# Designing a minibinder for an Actinomycetes SpoVT-AbrB domain-containing protein

Target sequence: MTERPTPLFSPPTPQPPPPLTTIDATPKLDDTELLLSTGIVDHSGRAPARKLLHALDWRPGQATTARLRGHAITIGLDPDSPHRIDTRHQVLIPAGLRDLTGIRIGDTVVLLGAPQRQLLIVYPIRALTALLAEPTDRITGLSGSGP

Starting binder: DDDDETRRMFRMFRPFVRRRAGNPPAVQRLSPLARREFFKVVAVLKQIDPKDIEDQKRFVKAFARFLLALPL

The two are predicted to dock like this:
């Protein structure tokens, strides 16, 4: 018998919500070396990232993969990816992910380099504004000061 | 130039932060970690000289920590 499954109790029926893992899953934000940059997406879907790649110690020829994560795109090293950092130190934002996030050629994106996590994160500017959209735009009453 | 990029990001994100400093519902809906980091950005913005490039860098760095805390 060995490892024959027993009866399915089936996976516990509803998984209780995973507890907020206090230490391992909750980042302490010890990333004091974060770098923030902006870049324009060129006609090939690439954004300039030289300063961030330098801080990440990612070099031309290394392979990267991109994944959609919430409202952003995460880019990490992945030797099995066909996409490589070019000698102009640009990173590819794959067309499928651009379509899903609304990034267009010529758009500005925000780039975050997190060396301790070995990630480069792409935030479409519209996603930031949509995530924190305010229902009130009309200012009434008391603003005594401009702008 | 790196300072020019910092000035552009400061101009881009300062209004975003100021407009939300009053703890509006959108900020209240953030996770506890992201909300904490957001209000650290607000505190930095209140303490800095907005014309000083080193203070602008402090803001940009704090804003980067906030972005990292957003749910991915």
């Amino acid at each position: 018998m060995t490892e024959r499954p027993t009866p399915l109790f089936s996976p516990p029926t509803p998984q209780p919500p995973p507890p907020l893992t206090t230490i391992d899953a909750t980042p302490k934000l010890d990333d004091t070396e974060l770098l923030l940059s902006t870049g324009i997406v060129d006609h090939s879907g690439r954004a300039p990232a030289r300063k961030l790649l330098h801080a990440l110690d990612w070099r031309p020829g290394q392979a990267t993969t991109a994944r959609l994560r919430g409202h952003a795109i995460t880019i990490g090293l992945d030797p099995d990816s066909p996409h490589r950092i070019d000698t102009r130190h640009q990173v590819l934002i794959p067309a499928g992910l651009r379509d899903l996030t609304g990034i267009r050629i010529g758009d500005t994106v925000v780039l975050l380099g997190a060396p301790q996590r070995q990630l480069l994160i792409v935030y479409p500017i519209r996603a930031l504004t949509a995530l924190l959209a305010e229902p009130t735009d009309r200012i009434t009453g008391l603003s005594g000061s401009g702008p | 130039d790196d300072d020019d990029e910092t000035r552009r990001m400061f101009r881009m994100f300062r209004p975003f932060v100021r407009r939300r400093a009053g703890n509006p519902p959108a900020v209240q809906r953030l996770s506890p970690l992201a909300r904490r980091e957001f209000f650290k950005v607000v505190a930095v913005l209140k303490q800095i000289d907005p014309k000083d490039i080193e203070d602008q860098k402090r803001f940009v760095k704090a804003f980067a920590r906030f972005l990292l805390a957003l749910p991915l």

All structures and binding changes described here are computed predictions, not measurements.

## Variant 1

Q: Binder Met9 lies against target Leu36, Ser37 and Thr38, and binder Val60 against Leu36. What do M9H and V60I do?

A: The variant is predicted to bind better and becomes the baseline. His9 keeps those neighbours and adds a hydrogen bond to Thr38, while Ile60 only grazes Leu36. The new bond may help, but neither mutation is tested alone.

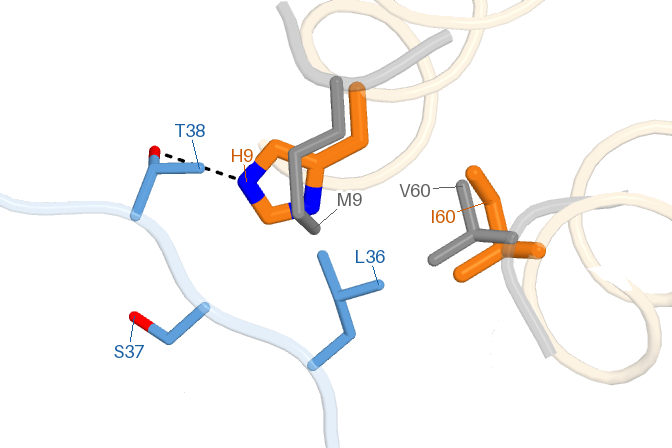
M9H and V60I near target Leu36, Ser37 and Thr38, with old side chains gray, new ones orange and target residues blue. Here and below, any dashes link polar atoms that lie close in one sampled model; some don't hold up in repeat predictions, and the text doesn't count them.

## Variant 2

Q: Binder Asp2 forms a salt bridge with target Lys51, and binder Phe16 contacts target Leu128, Thr129 and Leu132. How do D2S and F16A fare?

A: Predicted affinity falls sharply, so the baseline stays. The model cannot place the binder reliably. Losing a charge pair and a large ring together may be too much, though their shares are unknown.

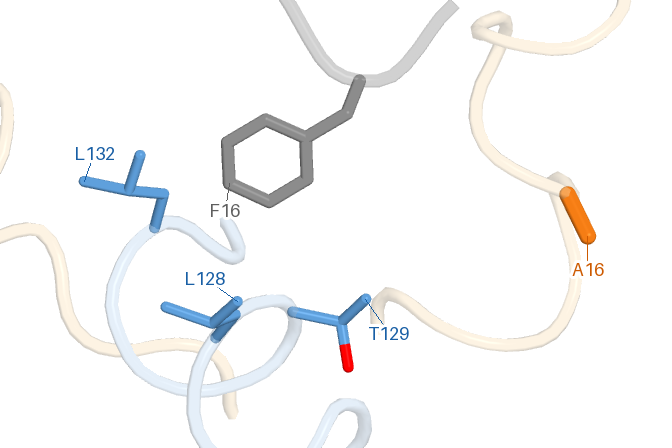
F16A laid onto the baseline pose, near target Leu128, Thr129 and Leu132.

## Variant 3

Q: Binder Leu30 touches target Leu131 and Leu132. Binder Leu67 meets target Tyr123 and Leu128, its backbone hydrogen-bonding to Tyr123, while binder Leu72 makes only glancing contacts. What follows from L30V, L67F and L72W?

A: The variant scores far below the baseline and is dropped. Its binding position is uncertain, so contacts offer no explanation, although the larger rings could cause crowding.

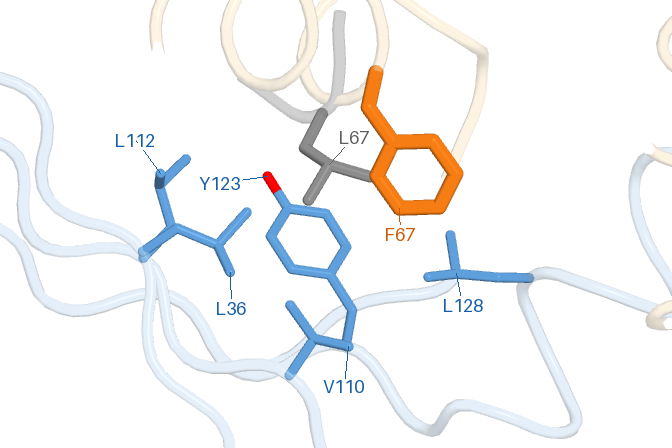
L67F laid onto the baseline pose, near target Leu36, Val110, Leu112, Tyr123 and Leu128.

## Variant 4

Q: Binder Phe13 rests on target Val110, and binder Arg20 contacts target Leu132 and hydrogen-bonds to its backbone. What about F13I with R20F?

A: The modelled interface deteriorates greatly, and both mutations are discarded. The binder shifts, with Ile13 meeting target Leu36 instead of Val110, and Phe20 meeting Leu131 and Leu132. Isoleucine may be too short to fill the ring's place.

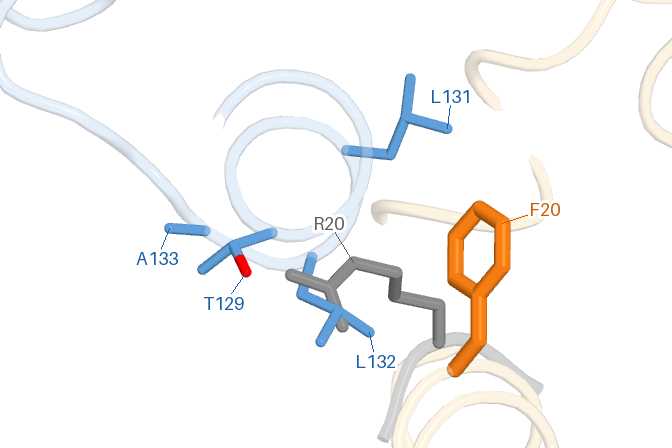
R20F near target Thr129, Leu131, Leu132 and Ala133.

## Variant 5

Q: Binder Pro24 touches target Glu134, binder Phe38 has no lasting target contact, and binder Lys61 brushes target Thr32. What do P24I, F38R and K61G do?

A: This variant is predicted to bind much worse and is set aside. Ile24 still meets Glu134, Arg38 grazes target Leu132, Gly61 loses contact, and the binder moves. Replacing a hydrophobic ring with a charge and putting glycine in a helix could unsettle the binder's own fold.

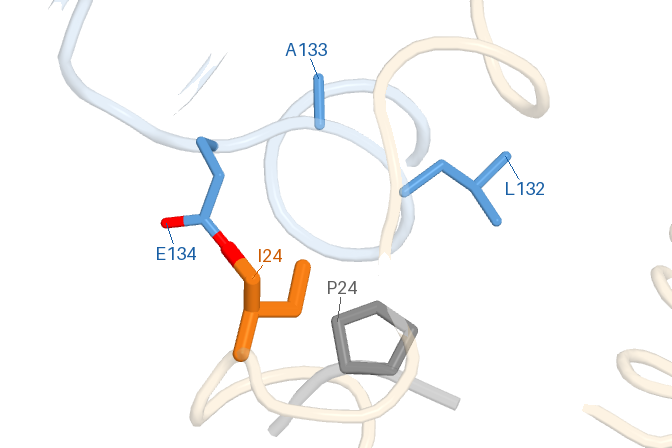
P24I near target Leu132, Ala133 and Glu134.

## Variant 6

Q: Binder Pro25 skims target Glu134, and binder Leu67 sits against target Tyr123 and Leu128. How does the design respond to P25K and L67T?

A: Predicted binding is greatly reduced, and the baseline stands. Lys25 finds no stable partner. Thr67 retains the Tyr123 contact and backbone bond but loses Leu128, suggesting that a short, polar side chain suits this hydrophobic site poorly.

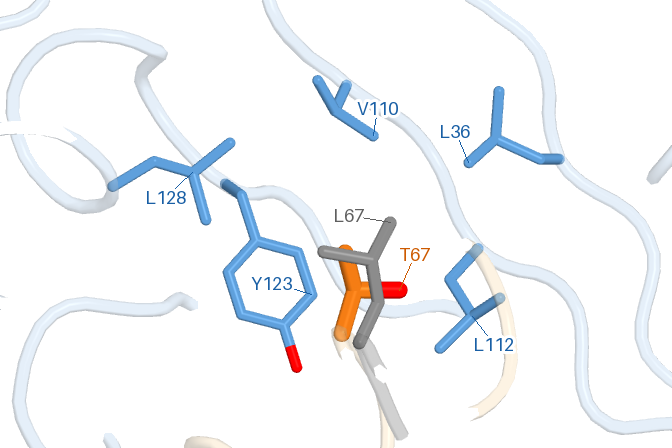
L67T near target Leu36, Val110, Leu112, Tyr123 and Leu128.

## Variant 7

Q: Binder His9 hydrogen-bonds to target Thr38, and binder Arg20 to the backbone of target Leu132. What happens with H9M and R20F?

A: Predicted binding is essentially unchanged, so the baseline is kept. In a shifted pose, Met9 covers target Leu36 to Thr38 and Phe20 meets Leu131 and Leu132. Both hydrogen bonds seem dispensable, which makes F13I the likelier cause of the loss in variant 4.

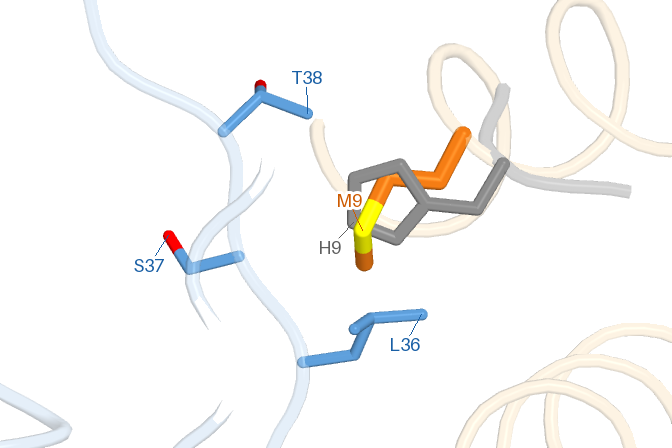
H9M near target Leu36, Ser37 and Thr38.

## Variant 8

Q: Binder Arg29 lightly touches target Ala133, while binder Leu67 contacts target Tyr123 and Leu128. What comes of R29L and L67A?

A: Predicted affinity falls steeply, and neither mutation is kept. No dependable binding arrangement emerges. Alanine probably leaves a gap where leucine sat, although R29L may contribute.

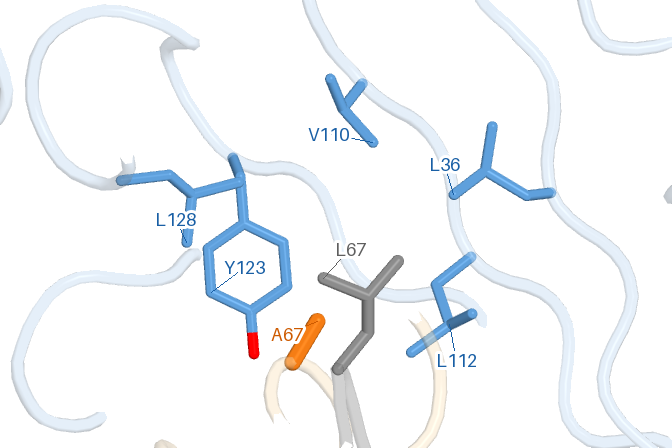
L67A near target Leu36, Val110, Leu112, Tyr123 and Leu128.

## Variant 9

Q: Binder Phe13 contacts target Val110, and binder Pro24 contacts target Glu134. How do F13Y and P24A compare with the baseline?

A: The variant scores below it and is dropped. Tyr13 keeps Val110 and adds target Leu36, but Ala24 loses Glu134 and binder His9 loses its bond to target Thr38. A hydroxyl may be unwelcome in these nonpolar surroundings, or proline's rigidity may be missed.

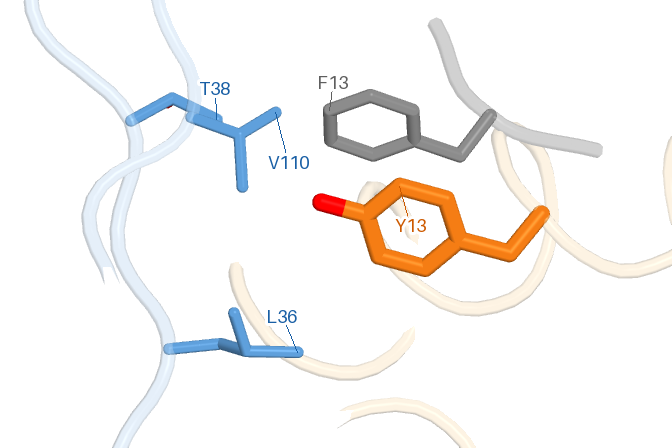
F13Y near target Leu36, Thr38 and Val110.

## Variant 10

Q: Binder His9 lies along target Leu36 to Thr38, bonding to the latter, and binder Lys61 just reaches target Thr32. What do H9M and K61Q do?

A: The variant scores level with the baseline, which stays. Met9 keeps the contacts without the bond, while Gln61 touches target Leu34 and hydrogen-bonds to its backbone. Methionine again appears about as suitable as histidine.

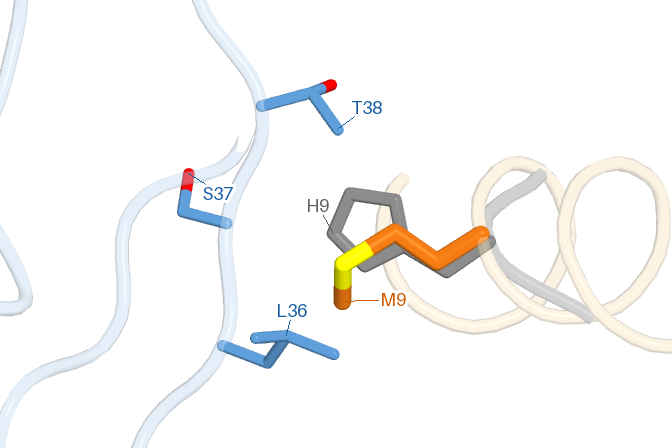
H9M near target Leu36, Ser37 and Thr38.

## Variant 11

Q: Binder Leu67 meets target Tyr123 and Leu128, and binder Ala69 grazes target Leu29. What is the effect of L67A with A69V?

A: The variant is predicted to bind far worse and is discarded. The model settles on no reliable placement. L67A has now done this with two different partners, strengthening the suspicion that position 67 needs more bulk than alanine offers.

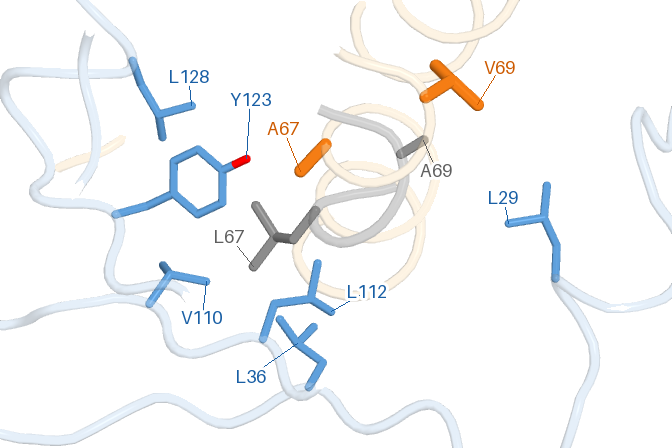
L67A and A69V near target Leu29, Leu36, Val110, Leu112, Tyr123 and Leu128.

## Variant 12

Q: Binder Phe16 covers target Leu128, Thr129 and Leu132, and binder Leu67 touches target Tyr123 and Leu128. How do F16L and L67V fare?

A: The modelled interface deteriorates, leaving the baseline in place. The binder shifts and Leu16 loses Leu128. Val67 keeps both neighbours and adds target Leu112, but loses the backbone bond to Tyr123. Valine's branching may fit this helical position less well, though either mutation could be responsible.

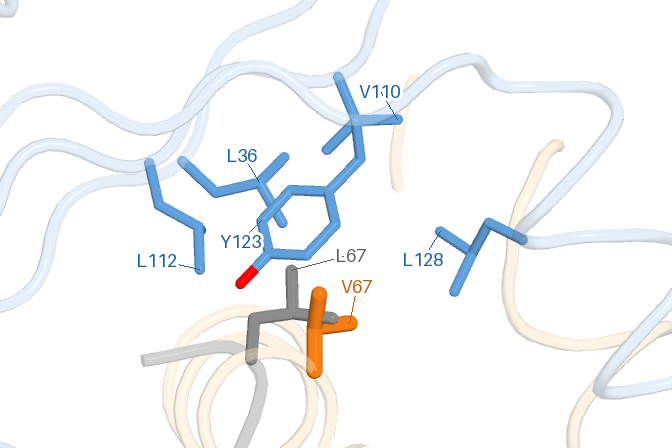
L67V near target Leu36, Val110, Leu112, Tyr123 and Leu128.

## Variant 13

Q: Binder Leu68 contacts target Leu29, Asp31, Leu34, Leu112 and Arg117. Binder Pro71 touches target Arg69 and Tyr123, with a backbone bond to Arg69. What do L68Y and P71V bring?

A: Predicted affinity rises, making this the new baseline. Tyr68 trades Asp31 and Arg117 for target Thr32 and Ile121. Val71 keeps proline's contacts and also reaches Ile121, while binder Arg65 gains a salt bridge with target Asp30. Covering the nonpolar Ile121 is a plausible benefit of either mutation.

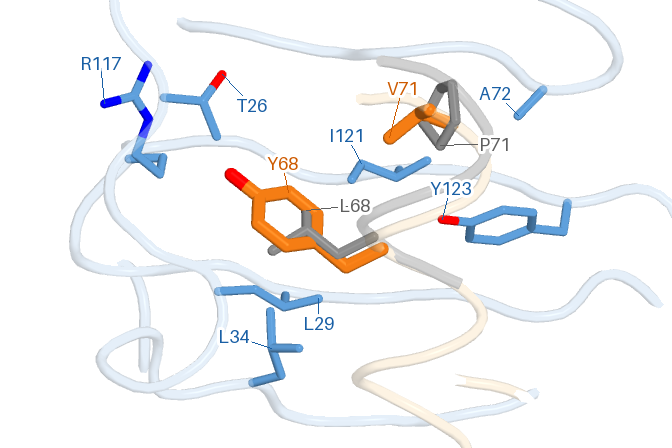
L68Y and P71V near target Thr26, Leu29, Leu34, Ala72, Arg117, Ile121 and Tyr123.

## Variant 14

Q: Binder Phe16 now touches target Leu128 and Leu132. Binder Arg65 contacts target Leu29 and Leu34 and pairs with Asp30. What follows from F16E and R65H?

A: Predicted binding holds steady, and the baseline is retained. Glu16 only skims the target, while His65 loses the salt bridge but hydrogen-bonds to the backbones of target Leu29 and Thr32. The Phe16 ring is apparently not essential in this baseline, unless histidine offsets its loss.

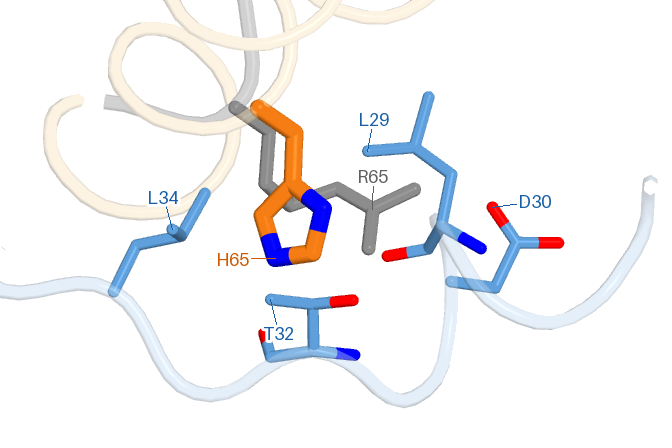
R65H near target Leu29, Asp30, Thr32 and Leu34.

## Variant 15

Q: Binder Asp2 and Glu5 both form salt bridges with target Lys51. What happens with D2R and E5Q?

A: Predicted affinity hardly moves, and neither mutation is adopted. Arg2 has no stable contact, while Gln5 hydrogen-bonds to Lys51. These charge pairs probably add little, perhaps because water competes for them at the binder's end.

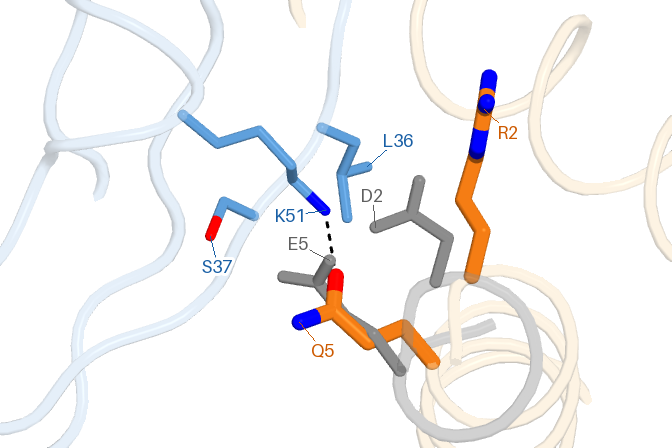
E5Q and D2R near target Leu36, Ser37 and Lys51.

## Variant 16

Q: Binder Pro25 has no persistent target contact, while binder Arg65 engages target Leu29, Asp30 and Leu34. How do P25N and R65A fare?

A: The variant scores about the same as the baseline, which remains. Asn25 brushes target Ala133, and Ala65 keeps only faint contact with the leucines. Binder Arg19 and Arg20 gain salt bridges with target Glu134, so either these compensate or Arg65 contributes little.

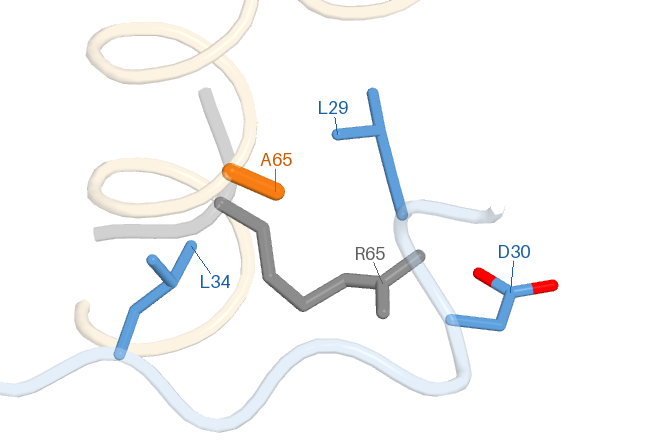
R65A near target Leu29, Asp30 and Leu34.

## Variant 17

Q: Binder Glu37 touches target Leu29, close to the like-charged Asp30. Binder Arg65 pairs with that aspartate, and binder Leu67 meets target Tyr123 and Leu128. What do E37W, R65Q and L67F do?

A: Predicted binding is sharply reduced, so all three are dropped. Trp37 lies against Asp30, and Gln65 bonds to the backbone of target Thr32. Phe67 adds target Val110 but loses the backbone bond to Tyr123. Since position 65 tolerates other changes, an oversized ring at 67 or 37 is the likelier cause.

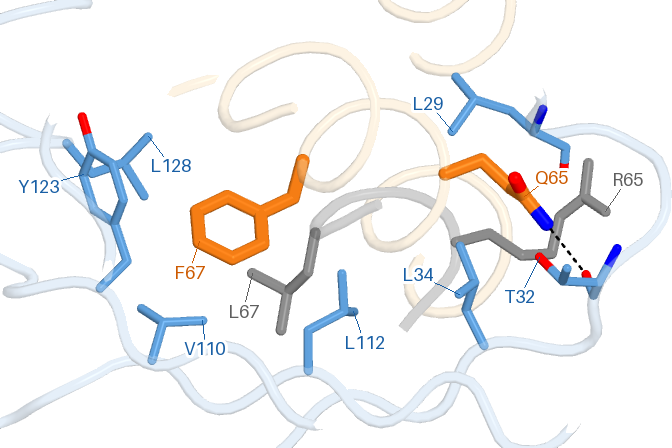
L67F and R65Q near target Leu29, Thr32, Leu34, Val110, Leu112, Tyr123 and Leu128.

## Variant 18

Q: Binder His9 bonds to target Thr38, binder Arg20 bonds to the backbone of target Leu132, and binder Tyr68 contacts target Leu29, Thr32, Leu34, Leu112 and Ile121. What results from H9M, R20M and Y68L?

A: The modelled interface improves, and the variant becomes the baseline. Met9 still lies along target Leu36 to Thr38, Met20 covers Leu131 and Leu132, and Leu68 exchanges Thr32 and Ile121 for Arg117. Flexible, nonpolar methionine may suit the leucine pair, though its effect is not isolated. Tyr68 seems unnecessary, hinting that Val71 mattered in variant 13.

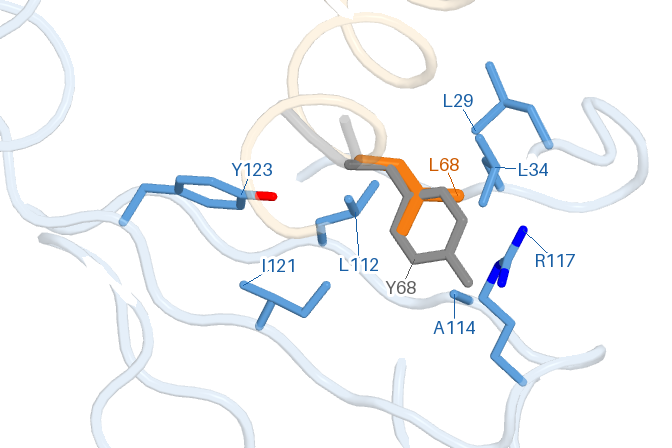
Y68L near target Leu29, Leu34, Leu112, Ala114, Arg117, Ile121 and Tyr123.

## Variant 19

Q: Binder Arg19 touches target Leu132 and bonds to Ser145. Binder Arg65 meets target Leu29 and Leu34, and binder Leu72 touches target Arg117, with a backbone bond to Arg69. What do R19N, R65F and L72V do?

A: Predicted binding is about unchanged, so the baseline stays. Asn19 keeps only Leu132, Phe65 adds target Asp31, and Val72 makes just light contacts. The lost hydrogen bonds appear to matter little.

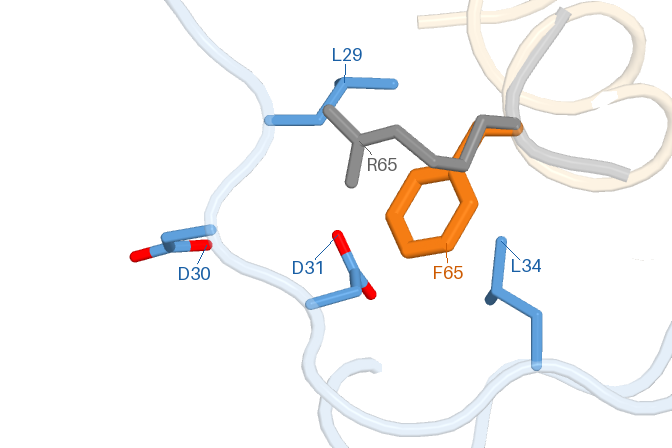
R65F near target Leu29, Asp30, Asp31 and Leu34.

## The final design

Variant 18 is the best overall. It carries R20M, V60I and P71V relative to the start and is predicted to bind far better, with a confidently modelled interface.

Final binder: DDDDETRRMFRMFRPFVRRMAGNPPAVQRLSPLARREFFKVVAVLKQIDPKDIEDQKRFIKAFARFLLALVL

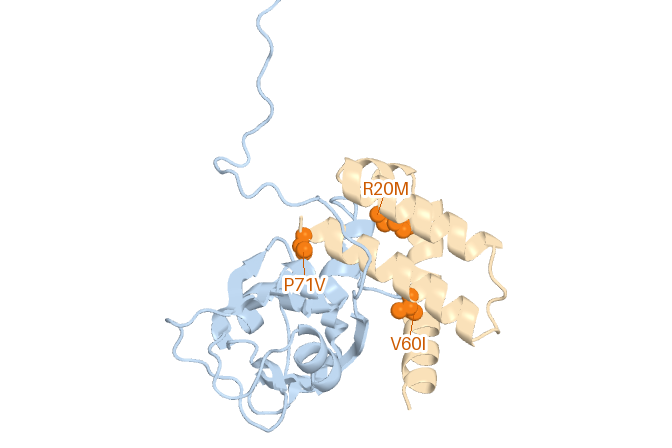
The final complex, with the target pale blue, the binder pale orange and side chains that differ from the start as orange spheres.

## What this target wants

The predictions favor well-fitted hydrophobic side chains, mainly on the binder's first and fourth helices. Leu67, beside target Leu36 and Tyr123, has the strongest case: every variant replacing it scores lower, though always with other mutations present. Phe13, against target Leu36, Val110 and Leu128, also looks worth keeping.

Around these, the predictions favor binder Met20 on target Leu131 and Leu132, Ile60 on Leu36, and Val71 on Ile121 and Tyr123. Binder position 9 accepts methionine or histidine along target Leu36 to Thr38, and position 68 accepts leucine or tyrosine against Leu29, Leu34 and Leu112. The charges at binder positions 2, 5, 19 and 65 appear optional, and the evidence on Phe16 is mixed.

The changes to avoid, by these predictions, are smaller, polar or aromatic replacements for Leu67, isoleucine or tyrosine at position 13, and combinations that may disturb the binder's fold.